Side-chain choices for a minibinder against a Hymenobacter DUF2314 protein

A phenylalanine on a beta strand, flanked by charged residues, is the landmark of this site on the DUF2314 domain-containing protein from Hymenobacter. Facing it is a helical minibinder of 73 residues. All structures and binding effects described here are predicted by computation, and none is measured.

Target sequence: MPARLVGTELAAIVHDVDATLAQPIRQARQKLSSVKKRYAAGLPAGQTLYLTTRIFDSDGQFEQVFVRVSSWQDKIVTGTLANKLEAVHEYQPNQSITFPEQAVLDWTITAADGQEEGNYVGKFIDRLQSKGKE

Starting binder: SMSEEEYDRIIAKLPQDKRDILQSAVDAADEEGEEAYEAYMRQLEKELGGEYSPQEVNDMIVMLIRKEEAANQ

In silico complex, binder last:
């Protein structure tokens, strides 16, 4: 599950959230060109590429989402919103979305056996949320 | 997504200051990184959000990138 900080909560703590997420985003983005090459070469059967990006509403609130990639040509990604939307209601679940690769925060490759590779931001947020419970 | 014809109609009517912000977002994506891009996206939503949906604003960005890539061929 990708990060789910809603835009309103993020706007209240933007400086801290950006500083907090900077490191996992850098880790993910450092590998992005190799992930793009792997996708272009064709992922093995049963593997799916998701890219993490932000979508915005008319008030400037945002939501971090997984996009199941169907095309990545030149600098443009096309795919399908893969997660439940809780804050940005101007998009629909499973909606097709096209965005520039420069807007990518993270990547995730899932395998048929349920294993995940990547998802640096999501794993980081899960750890923060787990520590906050107790 | 937005057609090239629809994009051309929008750009033809868009005031220069708003065109400049759109261009800045594309330039930031190429040169300044993800944080700068998002800052310009928020500004674009403020400047254009009353007239264009967030999806239309995003589509304008994508189309501008496509046109610049084609011009650099």
């Amino acid at each position: 599950m990708p990060a789910r900080l809603v835009g309103t909560e993020l706007a209240a703590i933007v400086h801290d959230v950006d500083a907090t997420l900077a490191q996992p985003i850098r880790q993910a983005r450092q590998k992005l060109s190799s992930v793009k090459k792997r996708y272009a070469a064709g992922l093995p059967a049963g593997q799916t590429l998701y890219l993490t990006t932000r979508i915005f509403d008319s008030d400037g609130q945002f939501e971090q989402v997984f996009v199941r990639v169907s095309s990545w040509q030149d600098k443009i990604v096309t795919g399908t919103l893969a997660n439940k939307l809780e804050a940005v209601h101007e998009y629909q679940p499973n909606q097709s979305i096209t965005f520039p690769e420069q807007a990518v925060l993270d990547w995730t490759i899932t395998a048929a056996d349920g294993q995940e590779e990547g998802n640096y931001v999501g794993k980081f947020i899960d750890r923060l949320q787990s520590k906050g419970k107790e | 997504s937005m057609s090239e014809e629809e994009y051309d109609r929008i750009i033809a009517k868009l005031p220069q200051d708003k065109r400049d912000i759109l261009q800045s977002a594309v330039d930031a994506a190429d040169e300044e990184g993800e944080e700068a891009y998002e800052a310009y996206m928020r500004q674009l939503e403020k400047e254009l959000g009353g007239e264009y949906s967030p999806q239309e604003v995003n589509d304008m960005i994508v189309m501008l990138i496509r046109k610049e890539e084609a011009a650099n061929q």

Each mutant is made from the running best and compared with it, beginning with the starting binder.

What does D30W do to the binder's Asp30, a helix 2 residue that forms a salt bridge with target Lys75?

Result: Predicted affinity is essentially unchanged. Trp30 lies against target Lys75 and Gln102. Elsewhere, binder Glu34 gains a salt bridge to target Arg29 while binder Glu69 loses its own to Lys75, so gains and losses may cancel.

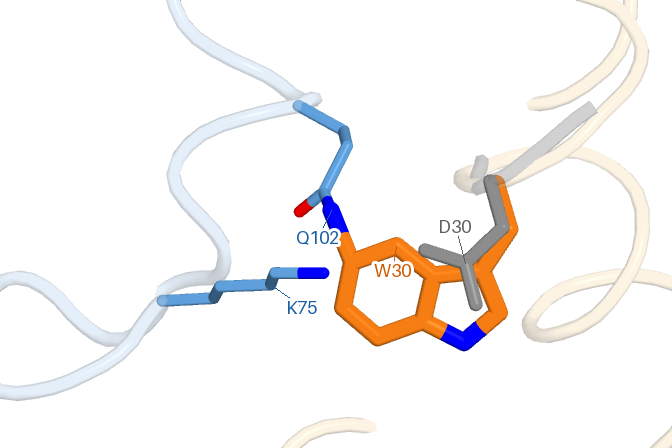
D30W beside target Lys75 and Gln102, with the old side chain gray, the new one orange and target residues blue. Only one of the repeated predictions is pictured each time, with dashes for its possible hydrogen bonds; the text goes by what most predictions agree on, which may be fewer bonds.

Binder Gln55, on helix 4, touches target Tyr91 and hydrogen bonds to Gln95 and the Glu90 backbone. How does Q55V fare?

Result: The substitution is predicted to be harmless. Val55 keeps only the Tyr91 contact, which suggests that the hydrogen bonds add little.

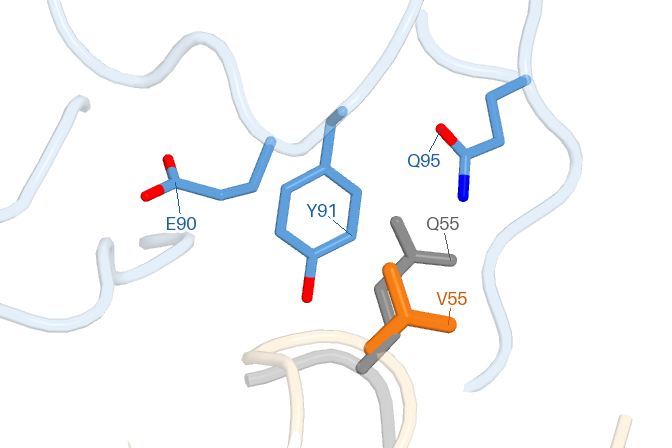
Q55V with target Glu90, Tyr91 and Gln95.

Further along helix 4, Ile65 rests against target Ile76 and Pro100. What follows from I65K?

Result: Predicted affinity falls sharply, and the binder can no longer be placed reliably. A charged group is probably costly between these nonpolar side chains.

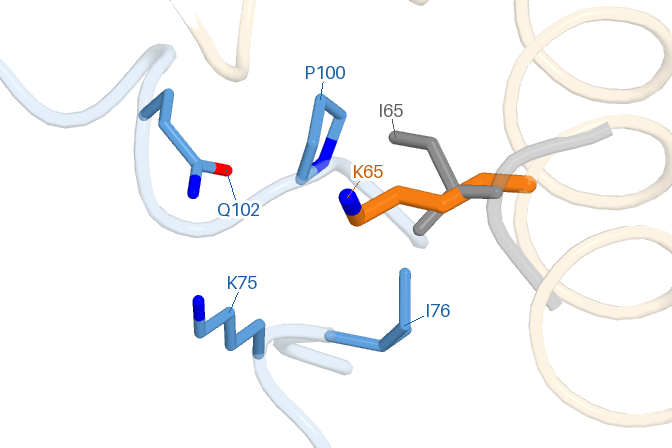
I65K with target Lys75, Ile76, Pro100 and Gln102.

Binder Asn58, on helix 4, hydrogen bonds to the backbone of target Thr98. What if N58Q lengthens it by one carbon?

Result: Computed binding holds level. Gln58 loses the hydrogen bond and only grazes target Tyr91, Thr98 and Phe99, so that bond appears dispensable.

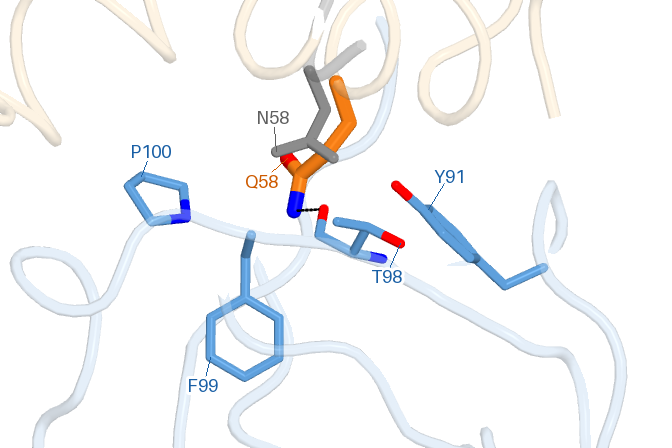
N58Q with target Tyr91, Thr98, Phe99 and Pro100.

Near the end of binder helix 4, Glu69 forms a salt bridge with target Lys75. What is the effect of E69S?

Result: The mutant is predicted to bind about as well, although Ser69 makes no lasting contact with the target. Water competes for charged groups at a protein surface, which may explain the low value of this pair.

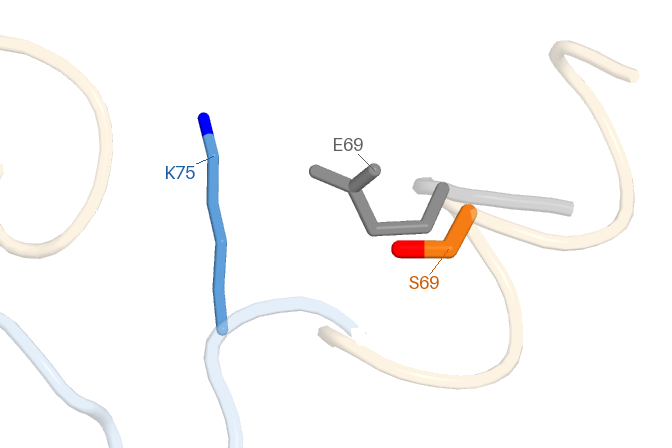
E69S with target Lys75.

Binder Val62, in the middle of helix 4, meets target Ile76, Thr98 and Phe99. How does an aromatic ring, V62F, do here?

Result: There is a large predicted loss, with no dependable model of the complex. Phenylalanine is nonpolar like valine, so its size or shape is the likely problem.

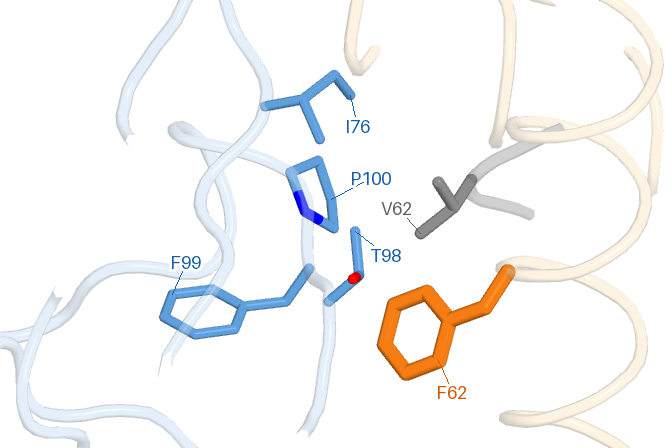
V62F with target Ile76, Thr98, Phe99 and Pro100.

What about V62W, which offers tryptophan to the valine's same three neighbors?

Result: Computed binding goes down steeply, and the binder's position is uncertain. The double ring probably cannot fit between the helix and the target's strands.

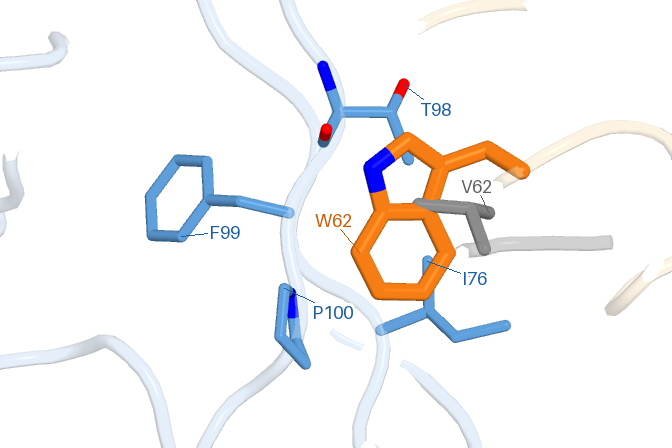
V62W with target Ile76, Thr98, Phe99 and Pro100.

Back at binder Gln55, next to target Glu90, Tyr91 and Gln95, what does the flexible, nonpolar side chain of Q55M do?

Result: Predicted affinity stays about the same. Met55 retains the Tyr91 contact without the hydrogen bonds, as valine does. Binder Glu69 also leaves target Lys75 and approaches the like charge of Asp74, at no evident net cost.

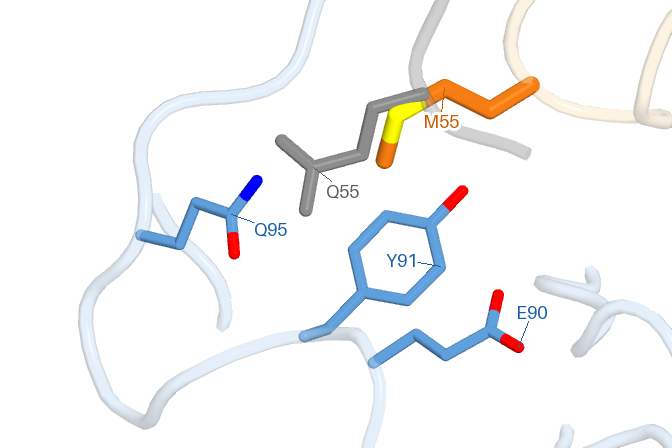
Q55M with target Glu90, Tyr91 and Gln95.

V62R puts a long, positive side chain where the binder's valine touches target Ile76, Thr98 and Phe99. What happens?

Result: This mutant is predicted to bind far more weakly and has no trustworthy bound arrangement. Burying a charge may contribute, but excess size is the explanation that also fits phenylalanine and tryptophan.

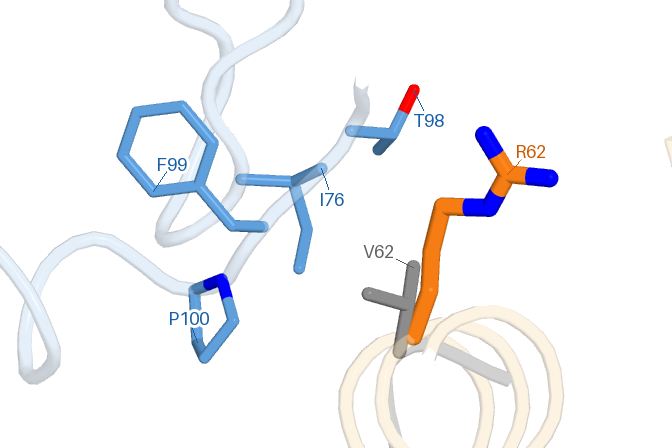
V62R, laid onto the earlier design's pose, with target Ile76, Thr98, Phe99 and Pro100.

How does Q55F fare, placing a ring where binder Gln55 meets target Glu90, Tyr91 and Gln95?

Result: The substitution is predicted to be harmful, and the complex is too uncertain to show new contacts. Since valine and methionine are tolerated, the rigid ring is a likelier cause than the lost hydrogen bonds.

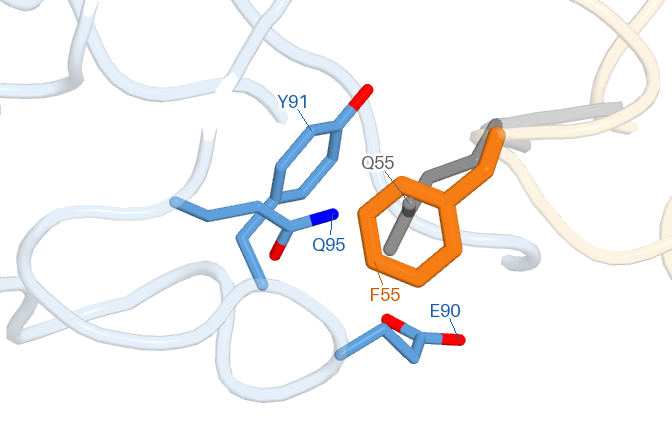
Q55F with target Glu90, Tyr91 and Gln95.

Tyrosine combines a ring with a hydroxyl. What does Q55Y do among that glutamine's hydrogen-bonding partners?

Result: Predicted affinity falls, and no clear placement emerges. The hydroxyl apparently cannot make up for aromatic bulk. The starting binder remains the running best.

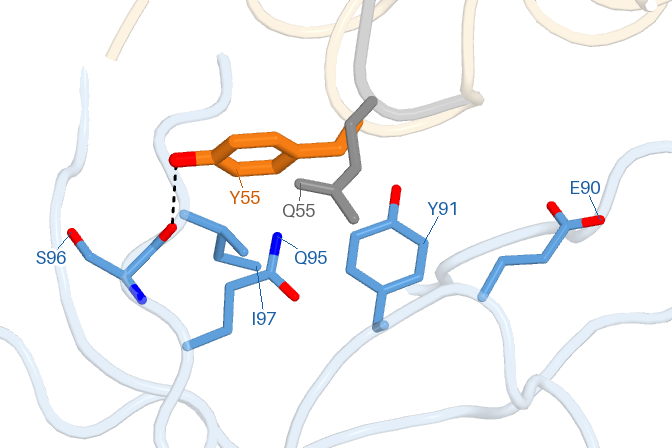
Q55Y with target Glu90, Tyr91, Gln95, Ser96 and Ile97.

On binder helix 2, Ala29 just brushes target Gln102. What comes of A29L?

Result: Predicted affinity rises, and this mutant becomes the running best. Leu29 reaches target Pro100 and Gln102, probably covering surface that alanine leaves open. Binder Arg42 gains contact with target Gly60, while binder Asp30 loses its salt bridge to Lys75 and binder Tyr37 leaves Pro100.

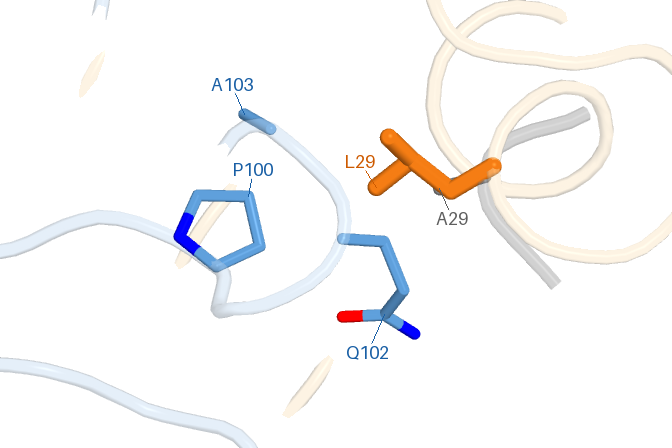
A29L with target Pro100, Gln102 and Ala103.

With Leu29 in place, what does I65E do where the binder's isoleucine meets target Ile76 and Pro100?

Result: The predicted loss is large, and the model gives no reliable complex. Both signs of charge do badly here, which points to a need for nonpolar contact.

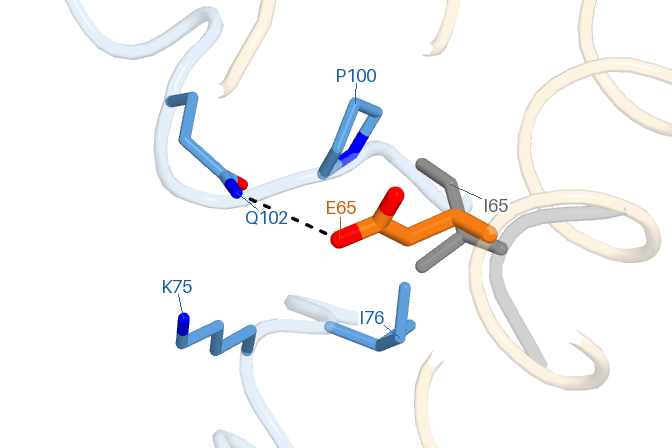
I65E with target Lys75, Ile76, Pro100 and Gln102.

In the running best, Glu34 on helix 3 forms a salt bridge with target Arg29. How does E34L compare?

Result: The mutant is predicted to bind far more tightly, and Leu34 is carried forward with Leu29. It settles against target Ala103 and Leu105. Shielding this nonpolar patch from water is probably worth much more than the charge pair.

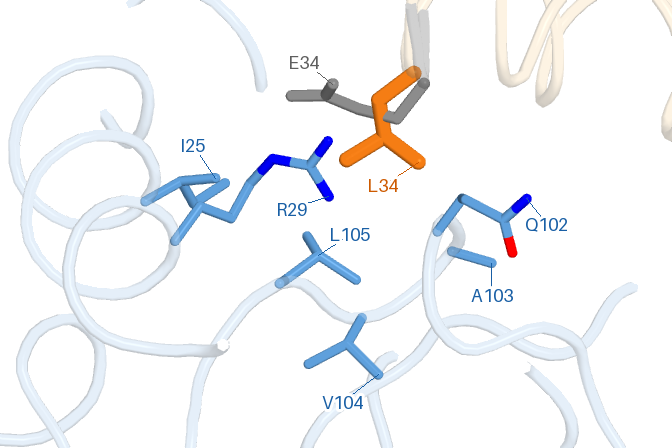
E34L with target Ile25, Arg29, Gln102, Ala103, Val104 and Leu105.

Binder Glu45, also on helix 3, touches the target's landmark Phe56, along with Asp57 and Ser58. What does E45V bring?

Result: Computed binding goes up, and Val45 joins the running best. It contacts Phe56 and Asp57, and binder Pro54 also comes against Phe56. Several like-charge encounters disappear, including binder Arg42 with target Arg54. Valine likely suits the aromatic ring better, and it removes a negative charge beside Asp57.

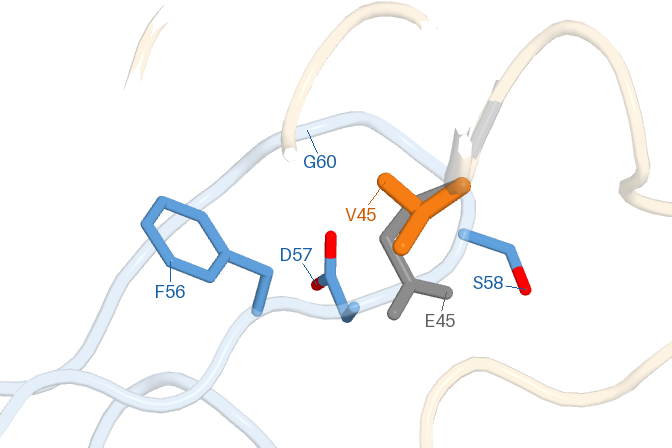
E45V with target Phe56, Asp57, Ser58 and Gly60.

Binder Asp30 now makes only glancing contact with target Gln102. What does the longer acid of D30E do?

Result: There is no appreciable predicted change, so Asp30 stays. Glu30 forms a salt bridge with target Lys75 and a hydrogen bond with Gln102, but these may only repay the cost of displacing water and fixing a flexible side chain.

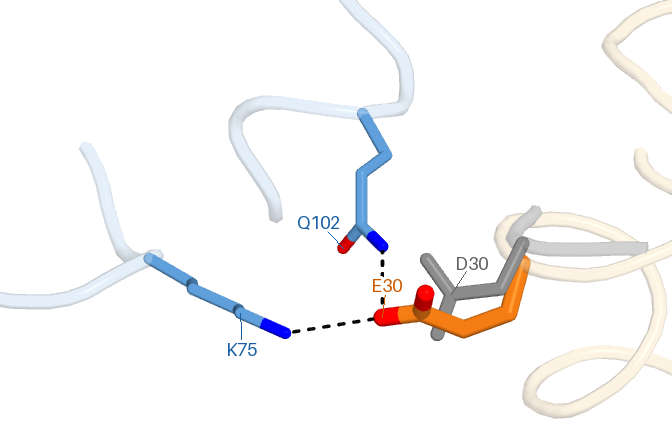
D30E with target Lys75 and Gln102.

The best design overall carries A29L, E34L and E45V. It is predicted to bind far more tightly than the start, and its interface is modelled with confidence.

Final binder: SMSEEEYDRIIAKLPQDKRDILQSAVDALDEEGLEAYEAYMRQLVKELGGEYSPQEVNDMIVMLIRKEEAANQ

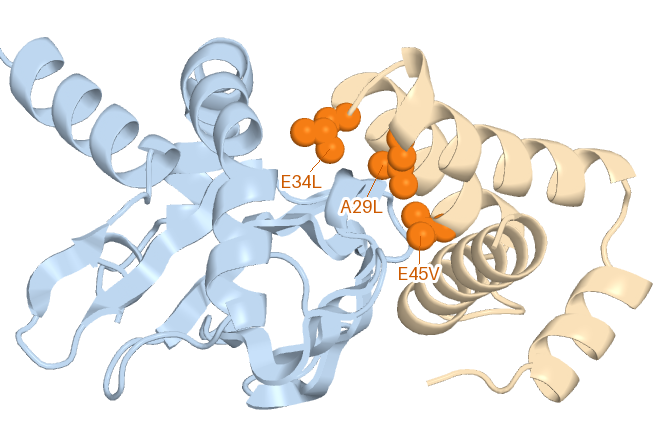
The whole final complex, with the target pale blue, the binder pale orange and the side chains that differ from the start as orange spheres.

The predictions favor aliphatic side chains matched to the target's nonpolar patches: binder Leu29 at target Pro100 and Ala103, Leu34 at target Ala103 and Leu105, and Val45 at target Phe56. Binder Met41, Arg42 and Pro54 also surround that ring, though their contributions are untested. On helix 4, the predictions favor keeping compact Val62 and nonpolar Ile65 against target Ile76 and the stretch from Thr98 to Pro100.

They disfavor large side chains at binder position 62, charge at 65 and aromatic rings at 55. Hydrogen bonds from positions 55 and 58, and salt bridges to target Lys75 from 30 or 69, make little difference to predicted affinity.